Antibody substitutions against a TraR/DksA zinc finger protein

The target is a TraR/DksA C4-type zinc finger protein from an Omnitrophica bacterium.

Target sequence: MTLTRAEKEEIKAAIEARIREIEASLPSLEDTAKPVEPDVSLGRLTRMDAMQIQQMQEANLQVARSNIERLHHSLQIIDTEQFGRCRYCKNMIGLERLKALPESTMCINCAEKFGR

Starting antibody Fv, with heavy (H:) and light (L:) chains each numbered sequentially and target residues left unprefixed: VH: QVQLQQSDAELVKPGASVKISCKASGYNFTSSFIHWAKQKPEQGLEWIGYIYPRSGYTKYNEKFKGKATLTADKSSSTAYMQLNSLTSEDSAVYFCKRAPKDHWGQGTTLTVSS VL: DIQMTQSPASLSVSVGETVTITCRASENIDDYLAWYQQKQGKSPQLLVYAASSLADGVPSRFSGSGSGTQYSLKINSLQSEDFGSYYCQHSFLSPETFGGGTRLEIK

Predicted complex (target, then binder):
């Protein structure tokens, strides 16, 4: 199935909107992912809890950065036959799924089977 | 029709900086990507990175972080690559390329010599 | 980083022969592979994208094939205008590395 020009423009718009959404969250994620400052007034266990929270926020930041990169990659291939194909089964990902989750590389069937 | 016109060859001294331009015409500059590549004589091509002119988003090969800076001016449809702290290892031909719908600039020869 | 191993590094052949150039990726690149031709002193030009799709205006004697980590460019009935350098490049992940190139010379 080949995407129409109108469908490609809808998906491009969805990709651009998703990029802006993630970019808007980056400053907050970057602030909360910064290393914990040393503070001799805090006990060792309190610093360990703070370090665990920082590590969790660092993971969230890396996911956000990865999604932005994936979305820019999608923009570069949207006019090719490779865009919109499931990486597992090679079938076309449904149009509604591409609009809702433009960073997706799996069709709904494969996402249910392998994405858990 | 589609054209990527790069700036002229440069001869510079070590330690200097240079800014190579890539002026686009014949298509919508803000809806495509500009990639940059380096080619030394008798050697292969190295991918430097890309810029998305609409937003200024860049992605770099880690090897070139700190060496290369990619920018774009939407009003002049021109992409730029600045190379800093030049050494003889930076002597090469540098290409810009559009993506998707591949089209290459003509190349800019950079010679770094004392 | 995904390394692209291209072979042979150089090849001397006669007009009319069939040539195969190979490119191996260090990990799966899922057909995100392009082939370029570069004539002496010129910019590269796209021959094949998506592993097997021929770029516009490229003669049908060129064909790309392969999947996963192994890819090939085949030139049937070589013409005199076909000698030059050939490069593969993946676009699966950053950095989008090139193969080392193949210099195709006329014997």
């Amino acid at each position: 199935m080949t995407l129409t020009r109108a469908e490609k423009e809808e998906i491009k718009a969805a990709i651009e909107a998703r990029i802006r959404e993630i970019e808007a969250s980056l400053p907050s994620l970057e602030d909360t992912a910064k290393p914990v400052e040393p503070d001799v007034s805090l006990g060792r266990l309190t610093r360990m809890d703070a370090m665990q929270i920082q590590q969790m926020q660092e993971a969230n930041l890396q996911v956000a950065r990865s999604n932005i990169e994936r979305l820019h990659h999608s923009l570069q291939i949207i006019d090719t036959e490779q865009f919109g194909r499931c990486r597992y089964c090679k079938n076309m990902i449904g149009l509604e799924r591409l609009k809702a989750l433009p960073e997706s590389t799996m069709c709904i069937n494969c996402a249910e089977k392998f994405g858990r | 029709q589609v054209q990527l016109q790069q700036s002229d060859a440069e001869l510079v001294k070590p330690g200097a900086s240079v800014k190579i331009s890539c002026k686009a015409s014949g298509y919508n500059f803000t809806s495509s990507f500009i990639h940059w590549a380096k080619q030394k004589p008798e050697q292969g091509l190295e991918w430097i990175g890309y810029i998305y002119p609409r937003s200024g988003y860049t992605k770099y090969n880690e090897k070139f972080k700190g060496k290369a800076t990619l920018t774009a001016d939407k009003s002049s449809s021109t992409a730029y690559m600045q190379l800093n702290s030049l050494t003889s290892e930076d002597s090469a031909v540098y290409f810009c390329k559009r993506a998707p719908k591949d089209h290459w600039g003509q190349g800019t020869t950079l010679t770094v010599s004392s | 980083d995904i390394q692209m191993t291209q072979s042979p590094a150089s090849l001397s052949v006669s007009v009319g022969e069939t040539v195969t150039i190979t490119c191996r990726a260090s990990e799966n690149i899922d057909d995100y592979l392009a082939w370029y031709q570069q004539k002496q002193g010129k910019s590269p030009q796209l021959l094949v994208y998506a592993a097997s799709s021929l770029a516009d205006g490229v003669p049908s004697r060129f064909s790309g094939s392969g999947s996963g980590t192994q890819y090939s460019l085949k030139i049937n009935s070589l013409q005199s205008e076909d000698f030059g350098s050939y490069y593969c490049q993946h676009s699966f992940l950053s950095p989008e590395t090139f193969g080392g190139g193949t210099r195709l010379e006329i014997k």

All structures and binding effects here are computed, not measured.

1. Does changing L:tyrosine 32 to valine and L:alanine 50 to glycine improve predicted binding, or is it a liability? Result: It's a liability. L:Tyr32 in CDR-L1 packs against His73, Ile77 and Gln82, whereas valine reaches only Gln82. Glycine in CDR-L2 gives up most of alanine's contact with Gln82. Lost packing is the likely cost, though either substitution could be responsible.

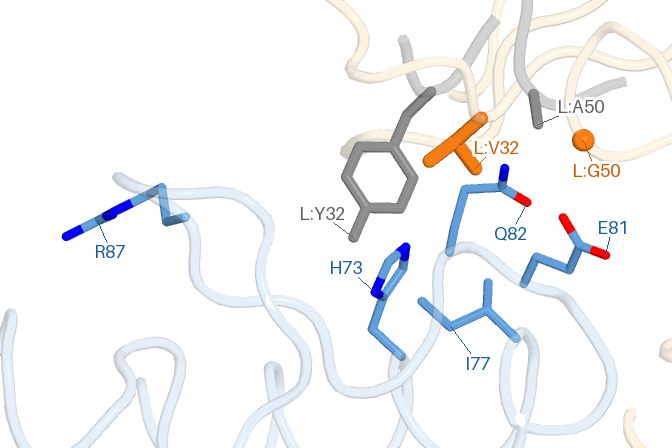
L:Tyr32 to valine and L:Ala50 to glycine near His73, Ile77 and Gln82, with old side chains gray, new ones orange and target residues blue. Here and below, any dashes link polar atoms that lie close in one sampled model; the text goes by what most predictions agree on, which may be fewer bonds.

2. Is H:phenylalanine 33 to leucine neutral for predicted binding? Result: No, it's strongly detrimental. This CDR-H1 ring lies against His72, Leu75 and Gln76 on a target helix. With leucine, no reliable binding arrangement emerges, suggesting that hydrophobicity alone cannot replace the broad, flat ring.

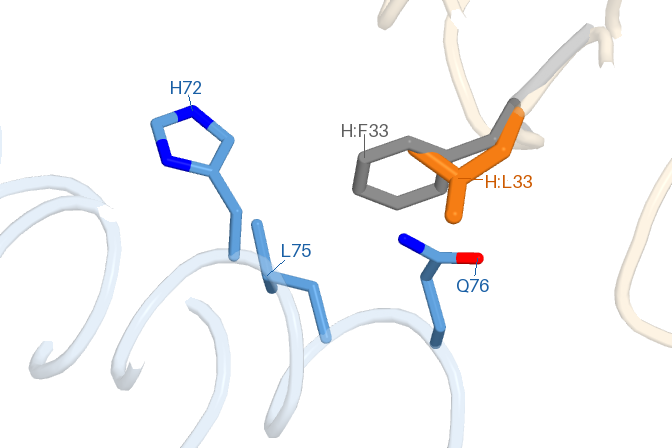
H:Phe33 to leucine, overlaid on the earlier pose, near His72, Leu75 and Gln76.

3. Would H:phenylalanine 33 to proline, with H:tyrosine 50 to tryptophan, help or hurt the modelled interaction? Result: Hurt, badly. The complex becomes uncertain. Proline removes the same ring, while tryptophan enlarges a CDR-H2 residue that only grazes His72 and Gln76. Their effects cannot be separated.

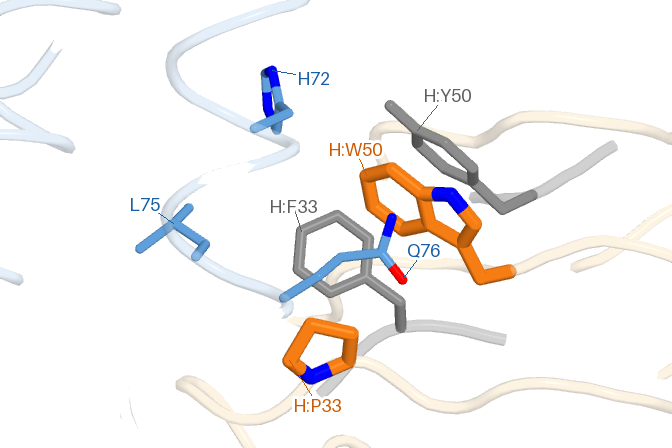
H:Phe33 to proline and H:Tyr50 to tryptophan near His72, Leu75 and Gln76.

4. Should a variant with H:arginine 54 to aspartate and H:lysine 59 to arginine bind worse than the working design? Result: Yes, it is predicted to be far worse. The original CDR-H2 residues form salt bridges with Glu16 and Glu69, respectively, and the variant has no dependable pose. Aspartate may repel Glu16, but the charge-preserving change at H:59 could also contribute.

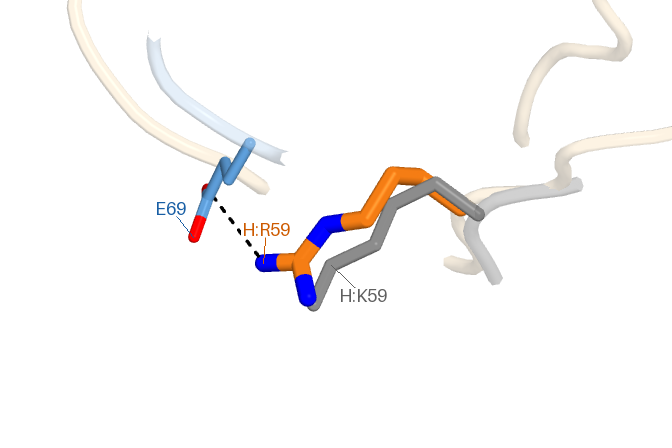
H:Lys59 to arginine beside Glu69.

5. Will the target be bound less tightly after H:tyrosine 52 to valine? Result: Yes, much less tightly in the prediction. This CDR-H2 tyrosine hydrogen-bonds to Glu16 and packs against it, His72 and Leu75. The variant cannot be placed confidently, perhaps because valine lacks both reach and a polar tip.

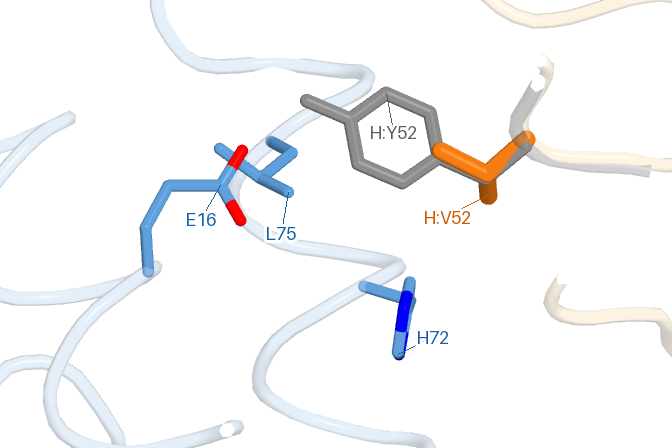
H:Tyr52 to valine, overlaid on the earlier pose, near Glu16, His72 and Leu75.

6. Is L:phenylalanine 92 to tyrosine a predicted gain or a liability? Result: Neither; it's about neutral. Both rings pack against Arg87 from CDR-L3, and the added hydroxyl finds no apparent partner. The starting sequence remains the working design.

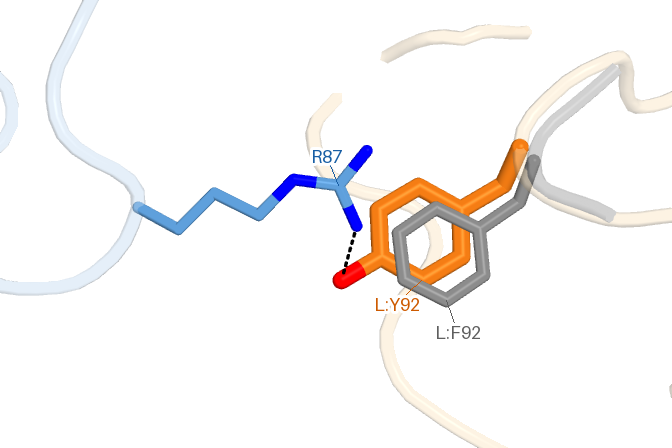
L:Phe92 to tyrosine beside Arg87.

7. Is H:tyrosine 50 to arginine, with L:phenylalanine 92 to serine, a neutral change? Result: No, it's predicted to be very detrimental. Arginine introduces charge near His72 and Gln76, and serine removes the ring resting on Arg87. Without a trustworthy model of the complex, neither can be singled out.

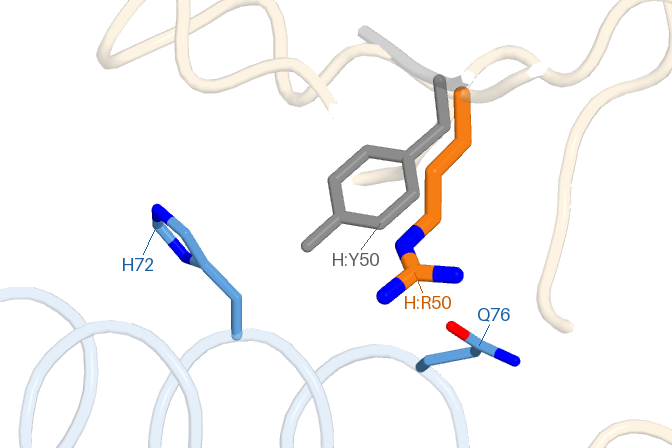
H:Tyr50 to arginine near His72 and Gln76.

8. Would H:tyrosine 57 to methionine help or hurt predicted binding? Result: Hurt, considerably. This CDR-H2 ring packs against Ile68 and His72, one helical turn apart. Methionine yields no convincing pose; a flexible chain may cover that surface less well than a rigid ring.

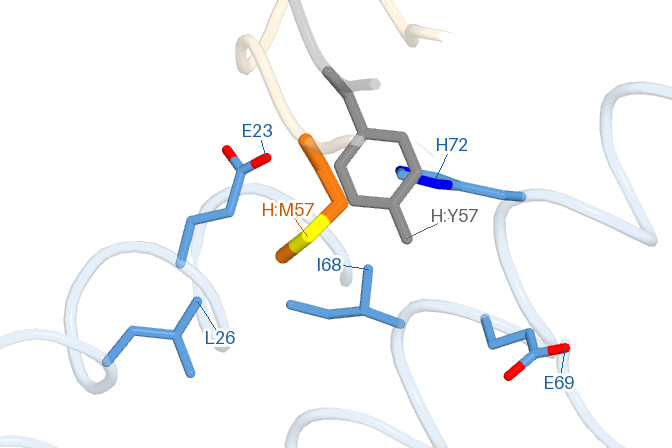
H:Tyr57 to methionine near Ile68, Glu69 and His72.

9. Is L:aspartate 30 to threonine expected to bind worse than the working design? Result: No, it should bind better, and it is carried forward. Aspartate in CDR-L1 forms a salt bridge with Lys90. Threonine instead hydrogen-bonds to the Arg87 backbone and packs against Tyr88, while neighbouring L:Asp31 takes over the bridge. Its hydroxyl and methyl group seem to fit this target loop without sacrificing the charge pairing. Elsewhere, H:Ser55 gains a hydrogen bond to His72 and L:Ser94 loses one to Glu69.

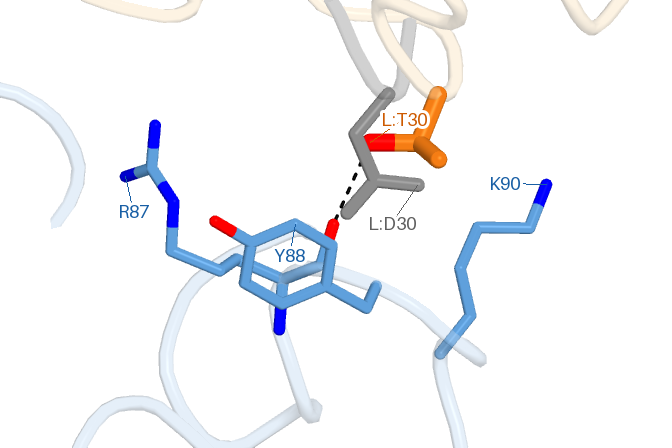
L:Asp30 to threonine near Arg87, Tyr88 and Lys90.

10. Will the target be held less tightly after H:arginine 54 to lysine and L:tyrosine 32 to alanine? Result: Yes, far less tightly by computation, with no reliable pose. Lysine keeps the charge that pairs with Glu16, whereas alanine removes the ring lying against His73 and Gln82. The ring is the likelier loss, but this round does not isolate it.

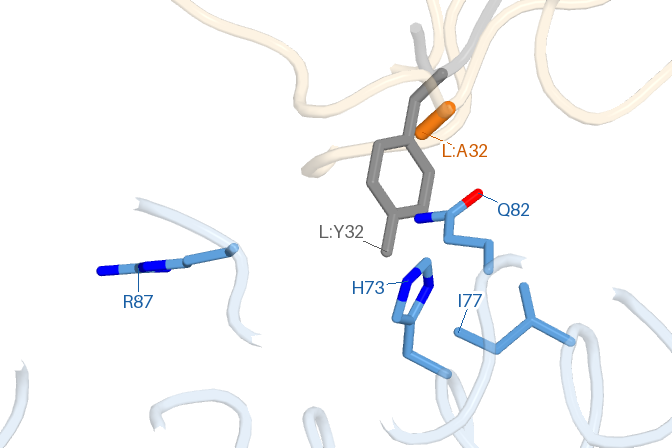
L:Tyr32 to alanine near His73, Ile77, Gln82 and Arg87.

11. Does H:tyrosine 52 to proline improve predicted binding, or is it a liability? Result: It's a liability. Proline only brushes His72 and loses the contacts with Glu16 and Leu75. Like valine, it is probably too short and nonpolar to engage the glutamate.

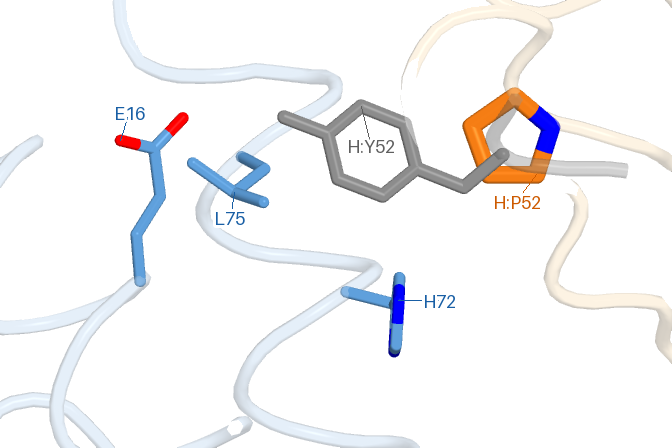
H:Tyr52 to proline near Glu16, His72 and Leu75.

12. Is H:tyrosine 50 to glutamine neutral for modelled binding? Result: No, it's severely detrimental, and the pose becomes uncertain. Tyrosine's faint contacts with His72 and Gln76 do not explain so large an effect. It may support neighbouring binder residues.

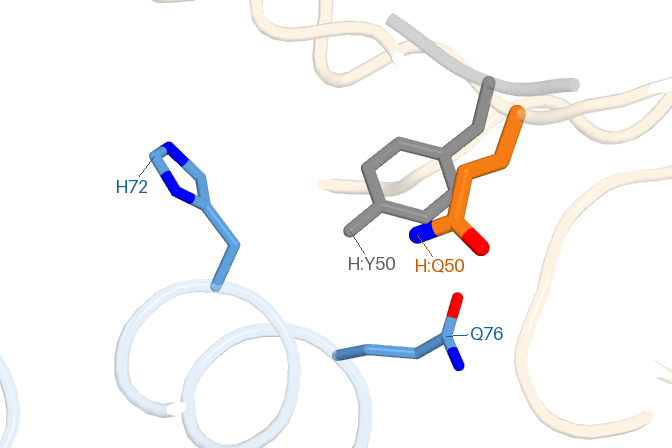
H:Tyr50 to glutamine near His72 and Gln76.

13. Would H:tyrosine 52 to arginine help or hurt the predicted interaction? Result: Help, and it joins L:Thr30 in the working design. Arginine turns the hydrogen bond with Glu16 into a salt bridge and still packs against His72, although the Leu75 contact goes. L:Ser94 regains its bond to Glu69, while H:Ser55 loses its bond to His72. Taken with valine and proline, this suggests that the position needs length and a partner for Glu16 more than a ring.

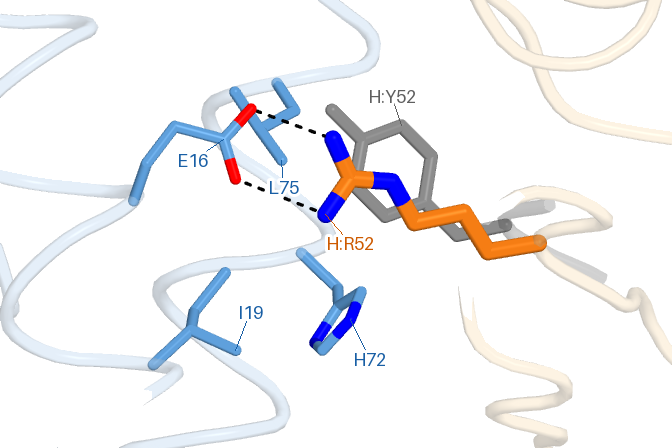
H:Tyr52 to arginine near Glu16, His72 and Leu75.

14. Should H:phenylalanine 33 to histidine, with L:tyrosine 32 to histidine, bind worse than the working design? Result: Yes, far worse in the prediction. H:His33 still packs against Leu75 and Gln76 but trades packing on His72 for a hydrogen bond. L:His32 keeps Gln82 and loses His73, Ile77 and Arg87. Smaller, more polar rings appear inadequate at one or both sites.

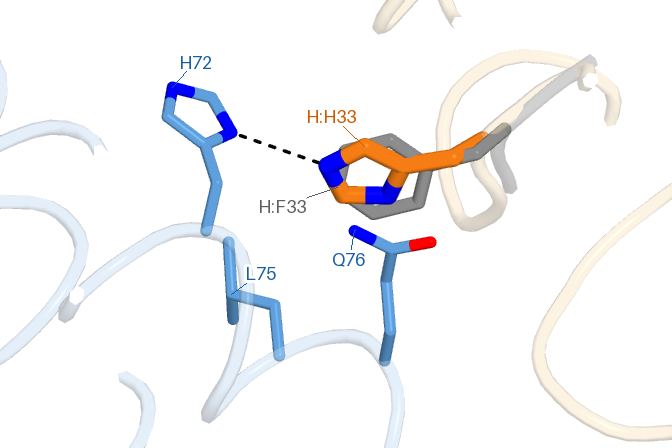
H:Phe33 to histidine near His72, Leu75 and Gln76.

15. Will predicted binding be less tight after L:tyrosine 32 to phenylalanine? Result: No, about equally tight. Phenylalanine preserves the packing against His73, Ile77, Gln82 and Arg87, so the six-membered ring seems to matter more than the hydroxyl. The working design keeps tyrosine.

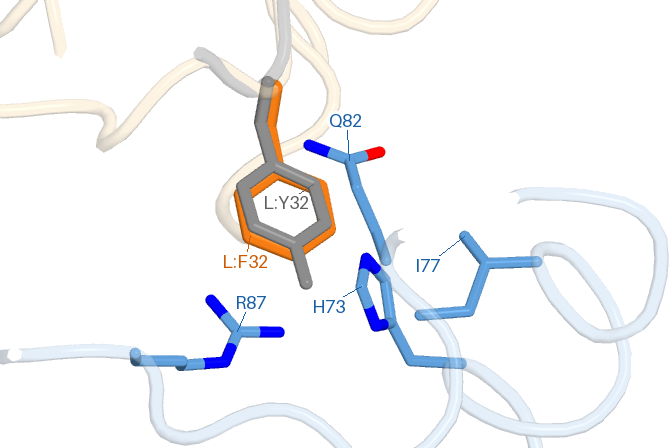
L:Tyr32 to phenylalanine near His73, Ile77, Gln82 and Arg87.

16. Does L:leucine 93 to phenylalanine improve computed binding or weaken it? Result: Neither; it's about neutral and is not kept. Leucine in CDR-L3 only skims Arg87, and phenylalanine only skims Arg87 and Tyr88. The position seems too peripheral for extra bulk to help.

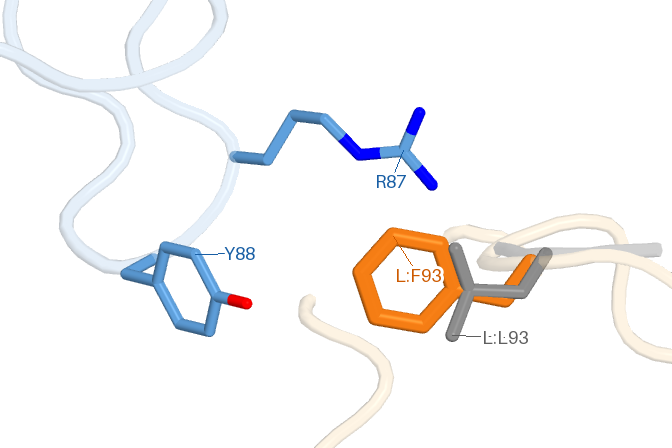
L:Leu93 to phenylalanine near Arg87 and Tyr88.

17. Is H:alanine 99 to leucine, with L:phenylalanine 92 to valine, neutral for predicted binding? Result: No, it's beneficial, and both are kept. Leucine in CDR-H3 packs against Gln76, which alanine hardly reaches. Valine retains packing on Arg87 but loses the backbone hydrogen bond that L:Phe92 makes to it in the working design. H:Tyr50 now packs against and hydrogen-bonds to His72, and H:Ser55 bonds to Glu23, while a few light-chain contacts disappear. A closer heavy-chain fit may explain the gain, but neither substitution is tested alone.

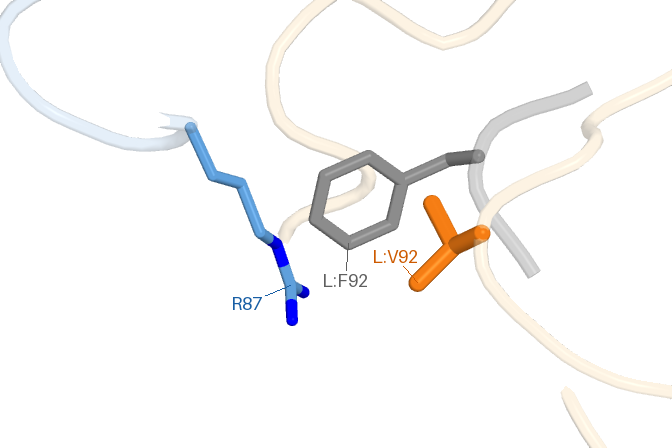
L:Phe92 to valine beside Arg87.

The best design overall carries H:Arg52, H:Leu99, L:Thr30 and L:Val92. It has a confidently modelled interface and is predicted to bind far better than the start.

Final sequence: VH: QVQLQQSDAELVKPGASVKISCKASGYNFTSSFIHWAKQKPEQGLEWIGYIRPRSGYTKYNEKFKGKATLTADKSSSTAYMQLNSLTSEDSAVYFCKRLPKDHWGQGTTLTVSS VL: DIQMTQSPASLSVSVGETVTITCRASENITDYLAWYQQKQGKSPQLLVYAASSLADGVPSRFSGSGSGTQYSLKINSLQSEDFGSYYCQHSVLSPETFGGGTRLEIK

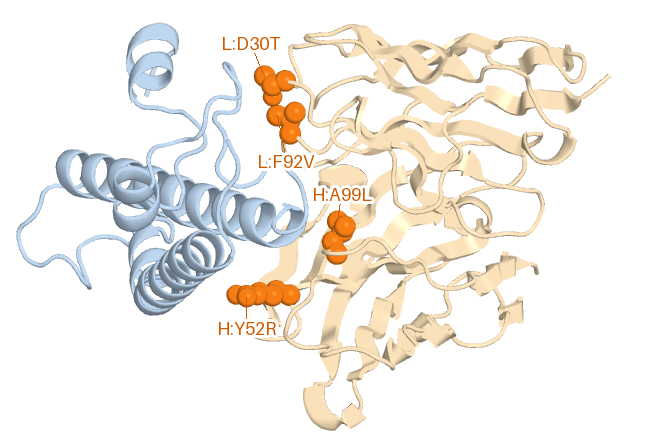
The whole final complex, with the target pale blue, the binder pale orange and side chains that differ from the start as orange spheres.

What does this target want from a binder? The predictions favor aromatic rings along the helix from Ile68 to Gln76, supplied by H:Phe33, H:Tyr50 and H:Tyr57, with tyrosine or phenylalanine at L:32 spanning His73 and the following loop. They favor long, positive side chains facing the glutamates: H:Arg52 and H:Arg54 at Glu16, and H:Lys59 at Glu69, although only H:52 is tested alone.

At the loop from Arg87 to Lys90, they favor threonine at L:30, with L:Asp31 supplying the negative charge. H:Leu99 against Gln76 and L:Val92 against Arg87 are supported as a pair, while phenylalanine at L:93 adds little. The changes to avoid, on these predictions, are replacing the rings at H:33, H:50, H:57 or L:32 with smaller or nonaromatic side chains, putting short nonpolar residues at H:52, and probably placing negative charge opposite Glu16.